Engineer: The target is an intracellular sulfur oxidation DsrE/DsrF family protein from Flavobacteriaceae: MNKVTSLAFFFMATSLLTAQEWETPVIQGYGKIKYFKDVAEQPDSTLKYNLIFDVKDSGEKDGVNAGLFKIARTINMLGAAKIALENIKIVAALHGEATFVALNEEKYQEKYGKLNPNAELIRRLNEFGVKLFICAQATASRNISAEDLNPDVELALSALSVLSNYQLRGYILMP

The starting minibinder is: MTEIERQIAEVRETSNALIEIRGAKFRQLVIAKQESAAKGRKGKSAEEKRLEAEIEAIMKELLVLRKQLLALLKEQKQ

Analyst: All structures and binding changes here come from computed predictions, not measurements.

Engineer: Does the binder's Arg27→Ile variant hold the target more tightly?

Analyst: Seemingly not; its predicted grip loosens. Arg27, on the binder's first helix, lies against target Leu85 and Glu86. Isoleucine yields no reliable binding arrangement, perhaps because it lacks arginine's reach and positive charge beside that acidic residue.

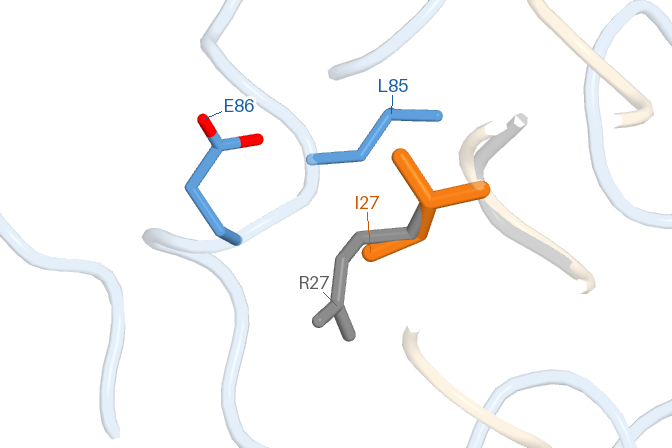
Arg27→Ile near target Leu85 and Glu86, with the old side chain gray, the new one orange and target residues blue. Dashes in these pictures mark polar contacts in a single prediction; the text follows the consensus of the predictions, so the two can differ.

Engineer: Would Arg27→Gly/Met59→Ala count as affinity-maturing?

Analyst: No, predicted affinity erodes sharply, and the binder's placement becomes uncertain. Both side chains are cut back, including Met59 on the second helix, which rests on target Glu127. Glycine may also weaken the first helix, but the effects cannot be separated.

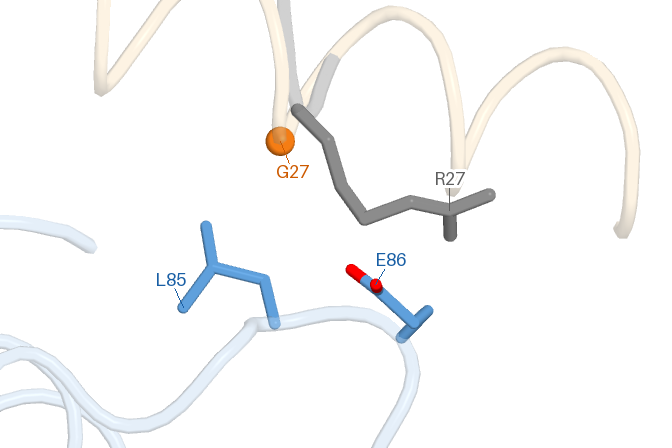
Arg27→Gly near target Leu85 and Glu86.

Engineer: Is Glu75→Met likely to strengthen binding?

Analyst: No, it is predicted to be about neutral. Neither side chain, late in the second helix, keeps contact with the target. The starting design remains the current lead.

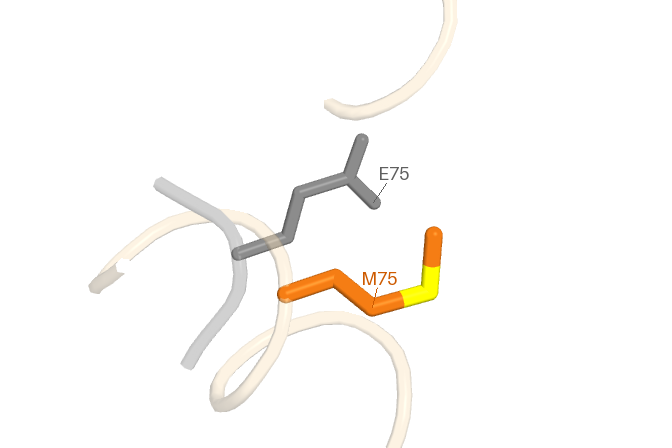
Glu75→Met, with no target residue close enough to show.

Engineer: Does Phe26→Tyr tighten the hold?

Analyst: Seemingly not; the modelled grip loosens, with no dependable pose. The binder's Phe26, on the first helix, nestles against target Glu127 and Phe128. Tyrosine adds only a hydroxyl, suggesting little tolerance for extra length or polarity here.

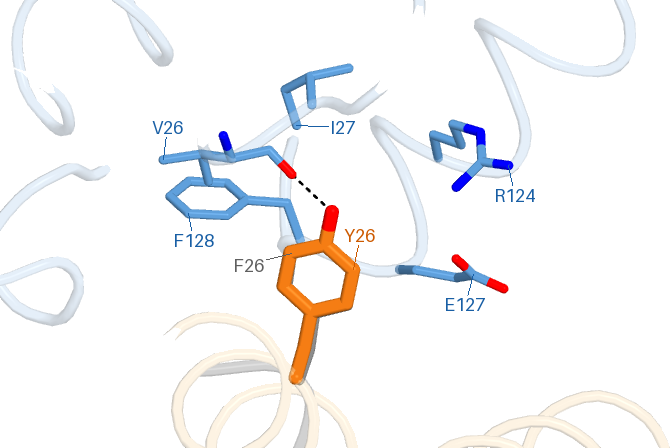
Phe26→Tyr near target Val26, Arg124, Glu127 and Phe128.

Engineer: Would Lys33→His/Lys74→Met mature affinity?

Analyst: No, computed affinity erodes. Lys33, on the first helix, hydrogen-bonds to target Gln28, while Lys74, on the second, forms a salt bridge with target Glu147. Histidine is shorter and methionine uncharged, so either might contribute, but the variant's placement is too uncertain to tell.

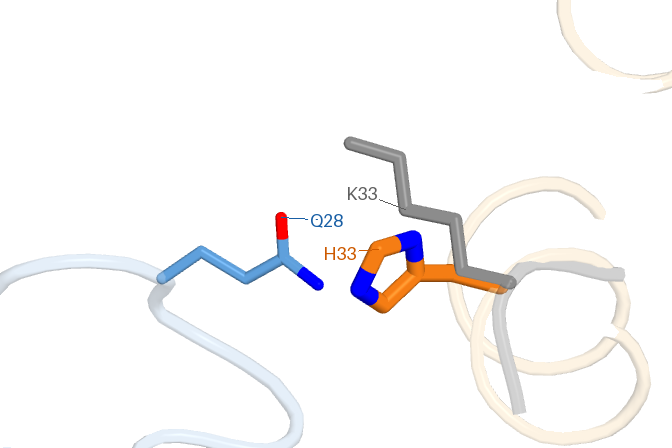
Lys33→His near target Gln28, with the variant overlaid on the earlier design's pose.

Engineer: Is Leu70→Phe/Lys74→Glu likely to improve binding?

Analyst: No, it is predicted to weaken it greatly, leaving no trustworthy pose. Leu70, on the second helix, only grazes target Ala146. A ring might crowd that spot, and Glu74 could repel the target's Glu147, which lysine attracts.

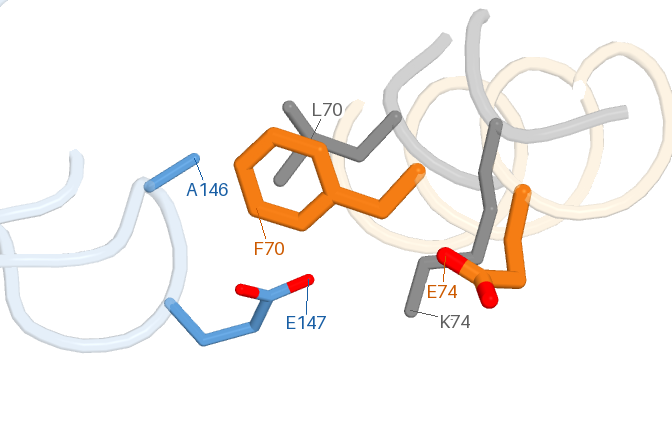
Leu70→Phe/Lys74→Glu near target Ala146 and Glu147.

Engineer: Does the Phe26→Tyr/Glu56→Ala variant grip more tightly?

Analyst: Seemingly not; the predicted grip loosens and the docking is unclear. Glu56, on the second helix, has no lasting target contact in the current lead. Tyr26 alone already sets the design back, and removing this acid does not rescue it.

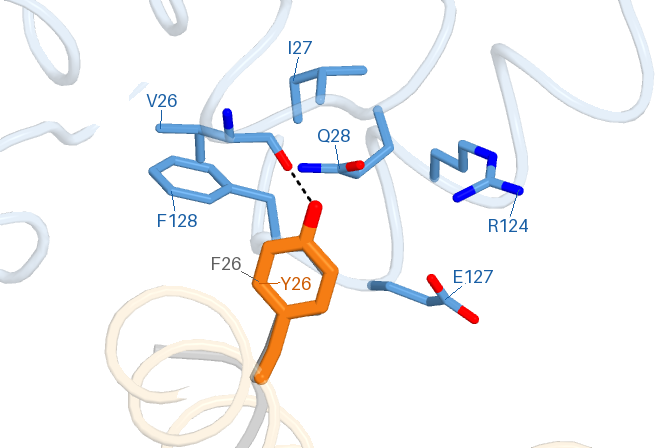
Phe26→Tyr near target Val26, Gln28, Glu127 and Phe128.

Engineer: Would Ile31→Ala/Leu73→Glu be an affinity-maturing change?

Analyst: No, predicted affinity falls steeply, with no settled arrangement. Neither Ile31 on the first helix nor Leu73 on the second consistently touches the target, so contacts do not explain this. Losing hydrophobic side chains might destabilize the binder itself.

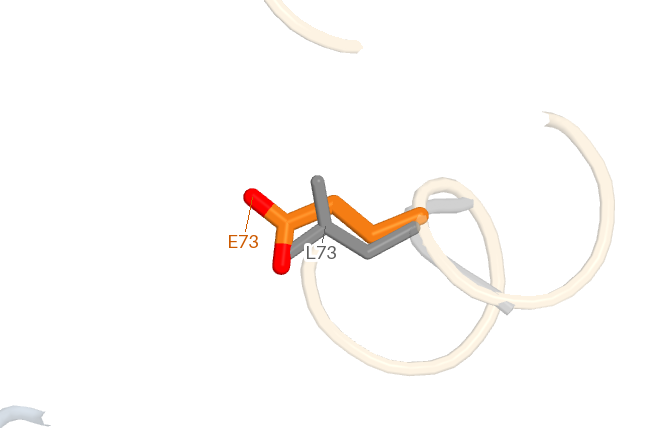
Leu73→Glu, overlaid on the earlier design's pose, with no target residue close enough to show.

Engineer: Is Lys33→Met likely to strengthen binding?

Analyst: No, the prediction is roughly neutral. Methionine trades the hydrogen bond to target Gln28 for packing against it. Binder Phe26 also reaches target Val26, and binder Arg66 gains a hydrogen bond to target Pro151's backbone. Lysine's bond seems replaceable, but the current lead stays unchanged.

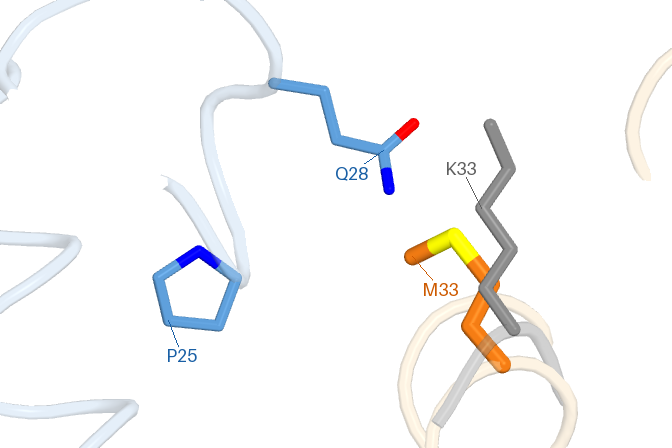
Lys33→Met near target Pro25 and Gln28.

Engineer: Does Met59→Arg hold on more tightly?

Analyst: Seemingly yes; the predicted grip is far tighter. Where methionine leans on target Glu127, arginine forms a salt bridge with target Asp152 and lies against target Arg123. That brings two positive charges close, but the new bridge and packing apparently outweigh the repulsion. This becomes the current lead.

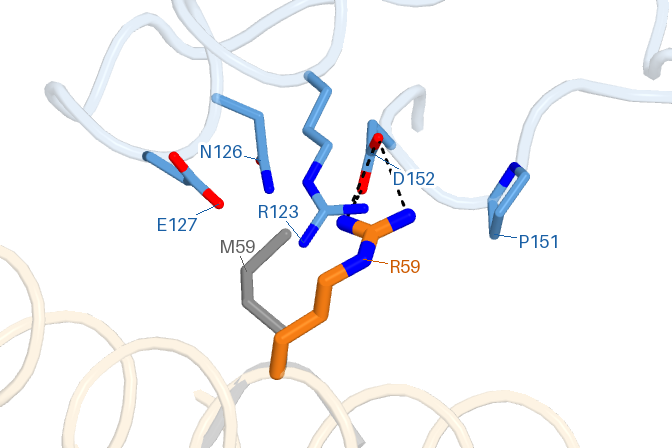
Met59→Arg near target Arg123, Glu127 and Asp152.

Engineer: Would Phe26→Glu mature affinity?

Analyst: No, it erodes modelled affinity severely, and no clear pose emerges. The ring that covers target Glu127 and Phe128 gives way to an acid, probably sacrificing packing while putting negative charges together.

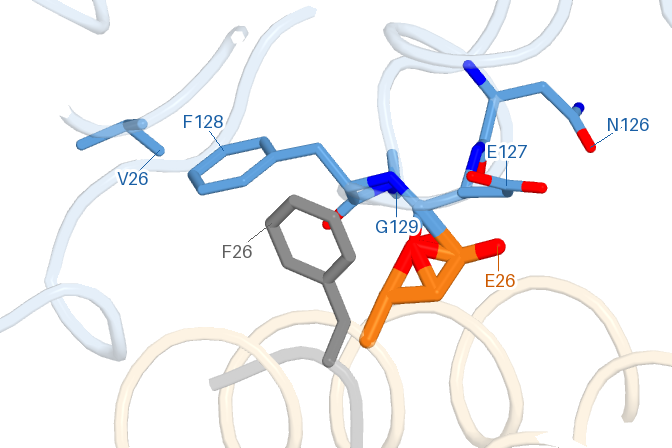
Phe26→Glu near target Val26, Glu127 and Phe128.

Engineer: Is Gly23→Ser likely to help binding?

Analyst: Yes, the prediction improves. Gly23, on the first helix, just brushes target Glu127; serine also brushes target Phe128 and Gly129, and binder Ile55 regains its packing against Glu127. Serine may fill a small gap or steady the helix. It joins Arg59 in the current lead.

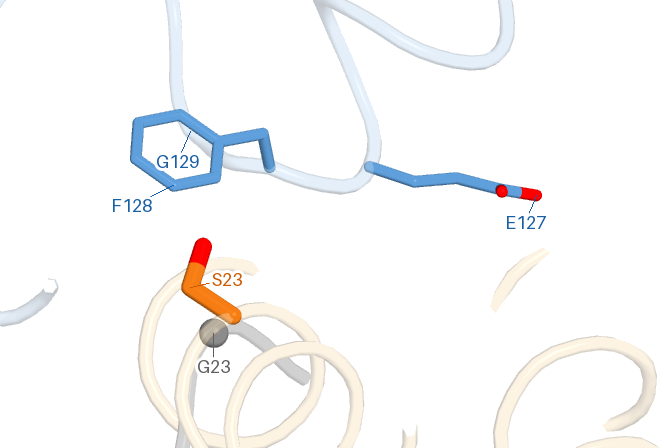
Gly23→Ser near target Glu127, Phe128 and Gly129.

Engineer: With Ser23 present, does Phe26→Glu tighten the grip?

Analyst: Seemingly not; the predicted hold is again much looser and the placement unresolved. Serine, a helical turn away, apparently cannot compensate for losing the ring against target Glu127 and Phe128.

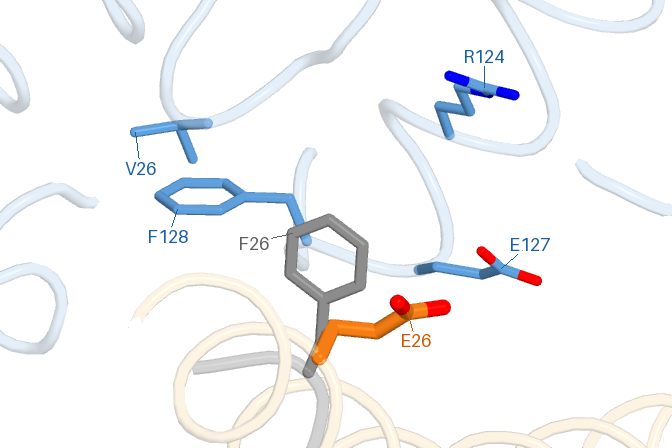
Phe26→Glu near target Val26, Glu127 and Phe128, overlaid on the earlier design's pose.

Engineer: Would Arg22→Met be considered affinity-maturing?

Analyst: No, computed affinity stays about flat. This first-helix position still packs against target Asn126 and Glu127, but loses its hydrogen bonds to Asn126. Binder Arg59 picks up a hydrogen bond to Asn126, plus packing and a salt bridge with Glu127, possibly compensating. The current lead keeps Arg22.

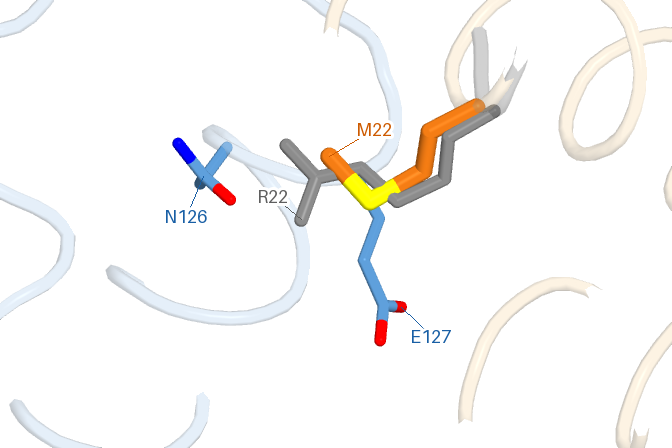
Arg22→Met near target Asn126 and Glu127.

Engineer: Is Phe26→Leu/Ile55→Tyr likely to strengthen binding?

Analyst: No, predicted binding is much weaker, without a credible pose. Both original residues contact target Glu127, from different helices. Leucine loses the flat ring and tyrosine adds bulk, so either could spoil the fit.

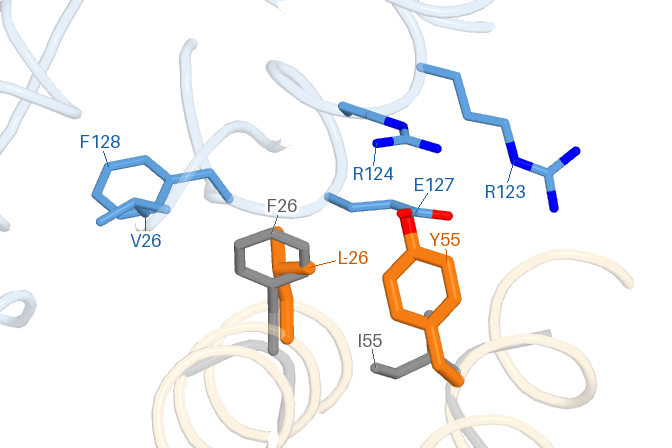
Phe26→Leu/Ile55→Tyr near target Arg123, Glu127 and Phe128, overlaid on the earlier design's pose.

Engineer: Does the Ser23→Arg/Arg66→Lys variant hold on more tightly?

Analyst: Seemingly not; its modelled grip loosens greatly despite new contacts. Arg23 hydrogen-bonds to the backbone of target Ile88 and Phe128 and presses against Phe128 and Gly129. On the second helix, Lys66 keeps the hydrogen bond to target Val153's backbone and gains a salt bridge with target Glu154, but loses arginine's packing on target Pro151.

Elsewhere, binder Phe26 reaches target Val26, while binder Arg22 and Lys33 lose hydrogen bonds to target Asn126 and Gln28, respectively. The bulky Arg23 may shift the first helix, though neither change is tested alone.

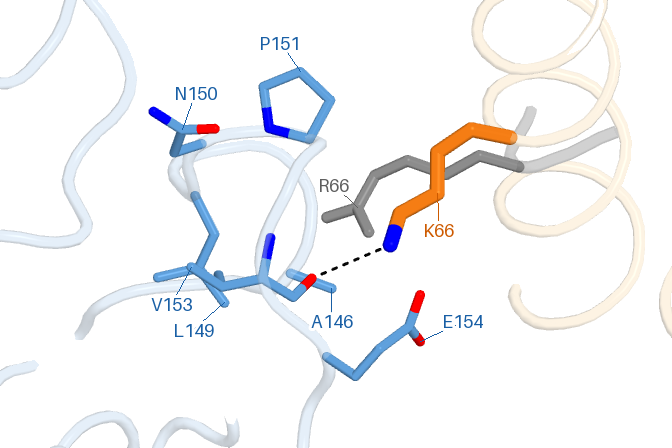
Arg66→Lys near target Pro151, Val153 and Glu154.

Engineer: Would Ile19→Lys/Ile31→Tyr mature affinity?

Analyst: Yes, predicted affinity rises. Neither first-helix isoleucine keeps contact with the target. Lys19 now forms a salt bridge with target Glu154, and Tyr31 lies against target Leu85 and hydrogen-bonds to its backbone.

Binder Ser23 gains a hydrogen bond to target Phe128's backbone, binder Arg66 swaps its backbone bond from target Val153 to Leu149, and binder Arg22 loses one bond to target Asn126. The pair shares the credit, and both changes enter the current lead.

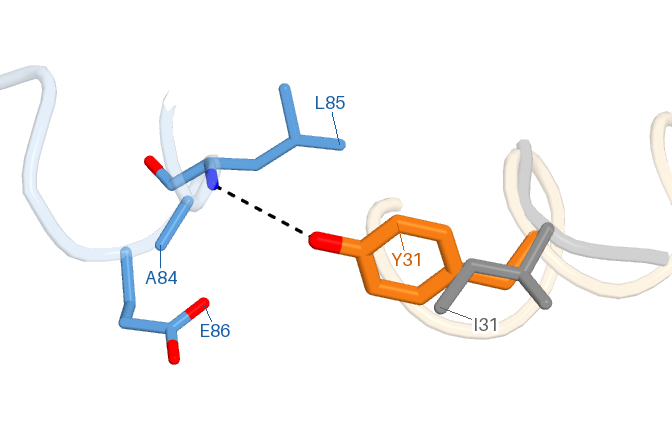
Ile31→Tyr near target Ala84, Leu85 and Glu86.

Engineer: Which design is best overall?

Analyst: The one carrying Ile19→Lys/Gly23→Ser/Ile31→Tyr/Met59→Arg, predicted to bind far better than the start, with a confidently modelled interface: MTEIERQIAEVRETSNALKEIRSAKFRQLVYAKQESAAKGRKGKSAEEKRLEAEIEAIRKELLVLRKQLLALLKEQKQ

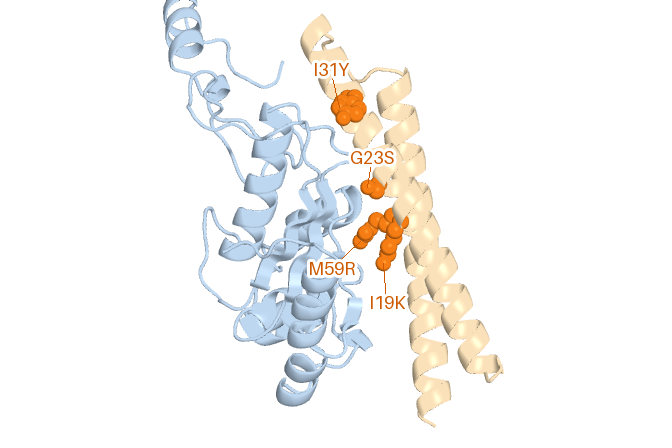
The final complex, with the target pale blue, the binder pale orange and side chains that differ from the start as orange spheres.

Engineer: What does this target want from a binder?

Analyst: On the binder's first helix, the predictions favor Phe26 against target Glu127 and Phe128, a small serine at 23 beside Phe128's backbone, and Arg27, Val30 and Tyr31 around target Leu85. Lys19, introduced together with Tyr31, meets target Glu154. Positions 22 and 33 accept methionine as well as their long basic side chains.

On the second helix, they favor Arg59 reaching target Asp152, the largest single gain, with binder Glu56 pairing with target Arg123 nearby. Binder Leu63 and Arg66 cover target Pro151, and Arg66 also hydrogen-bonds to that region's backbone.

They disfavor tyrosine or glutamate at binder position 26 and isoleucine at 27. On the weaker evidence of paired changes, they also argue against bulk at 23, 55 or 70, leucine at 26, lysine at 66, an acid at 73 or 74, and trimming 27, 31 or 59 to glycine or alanine.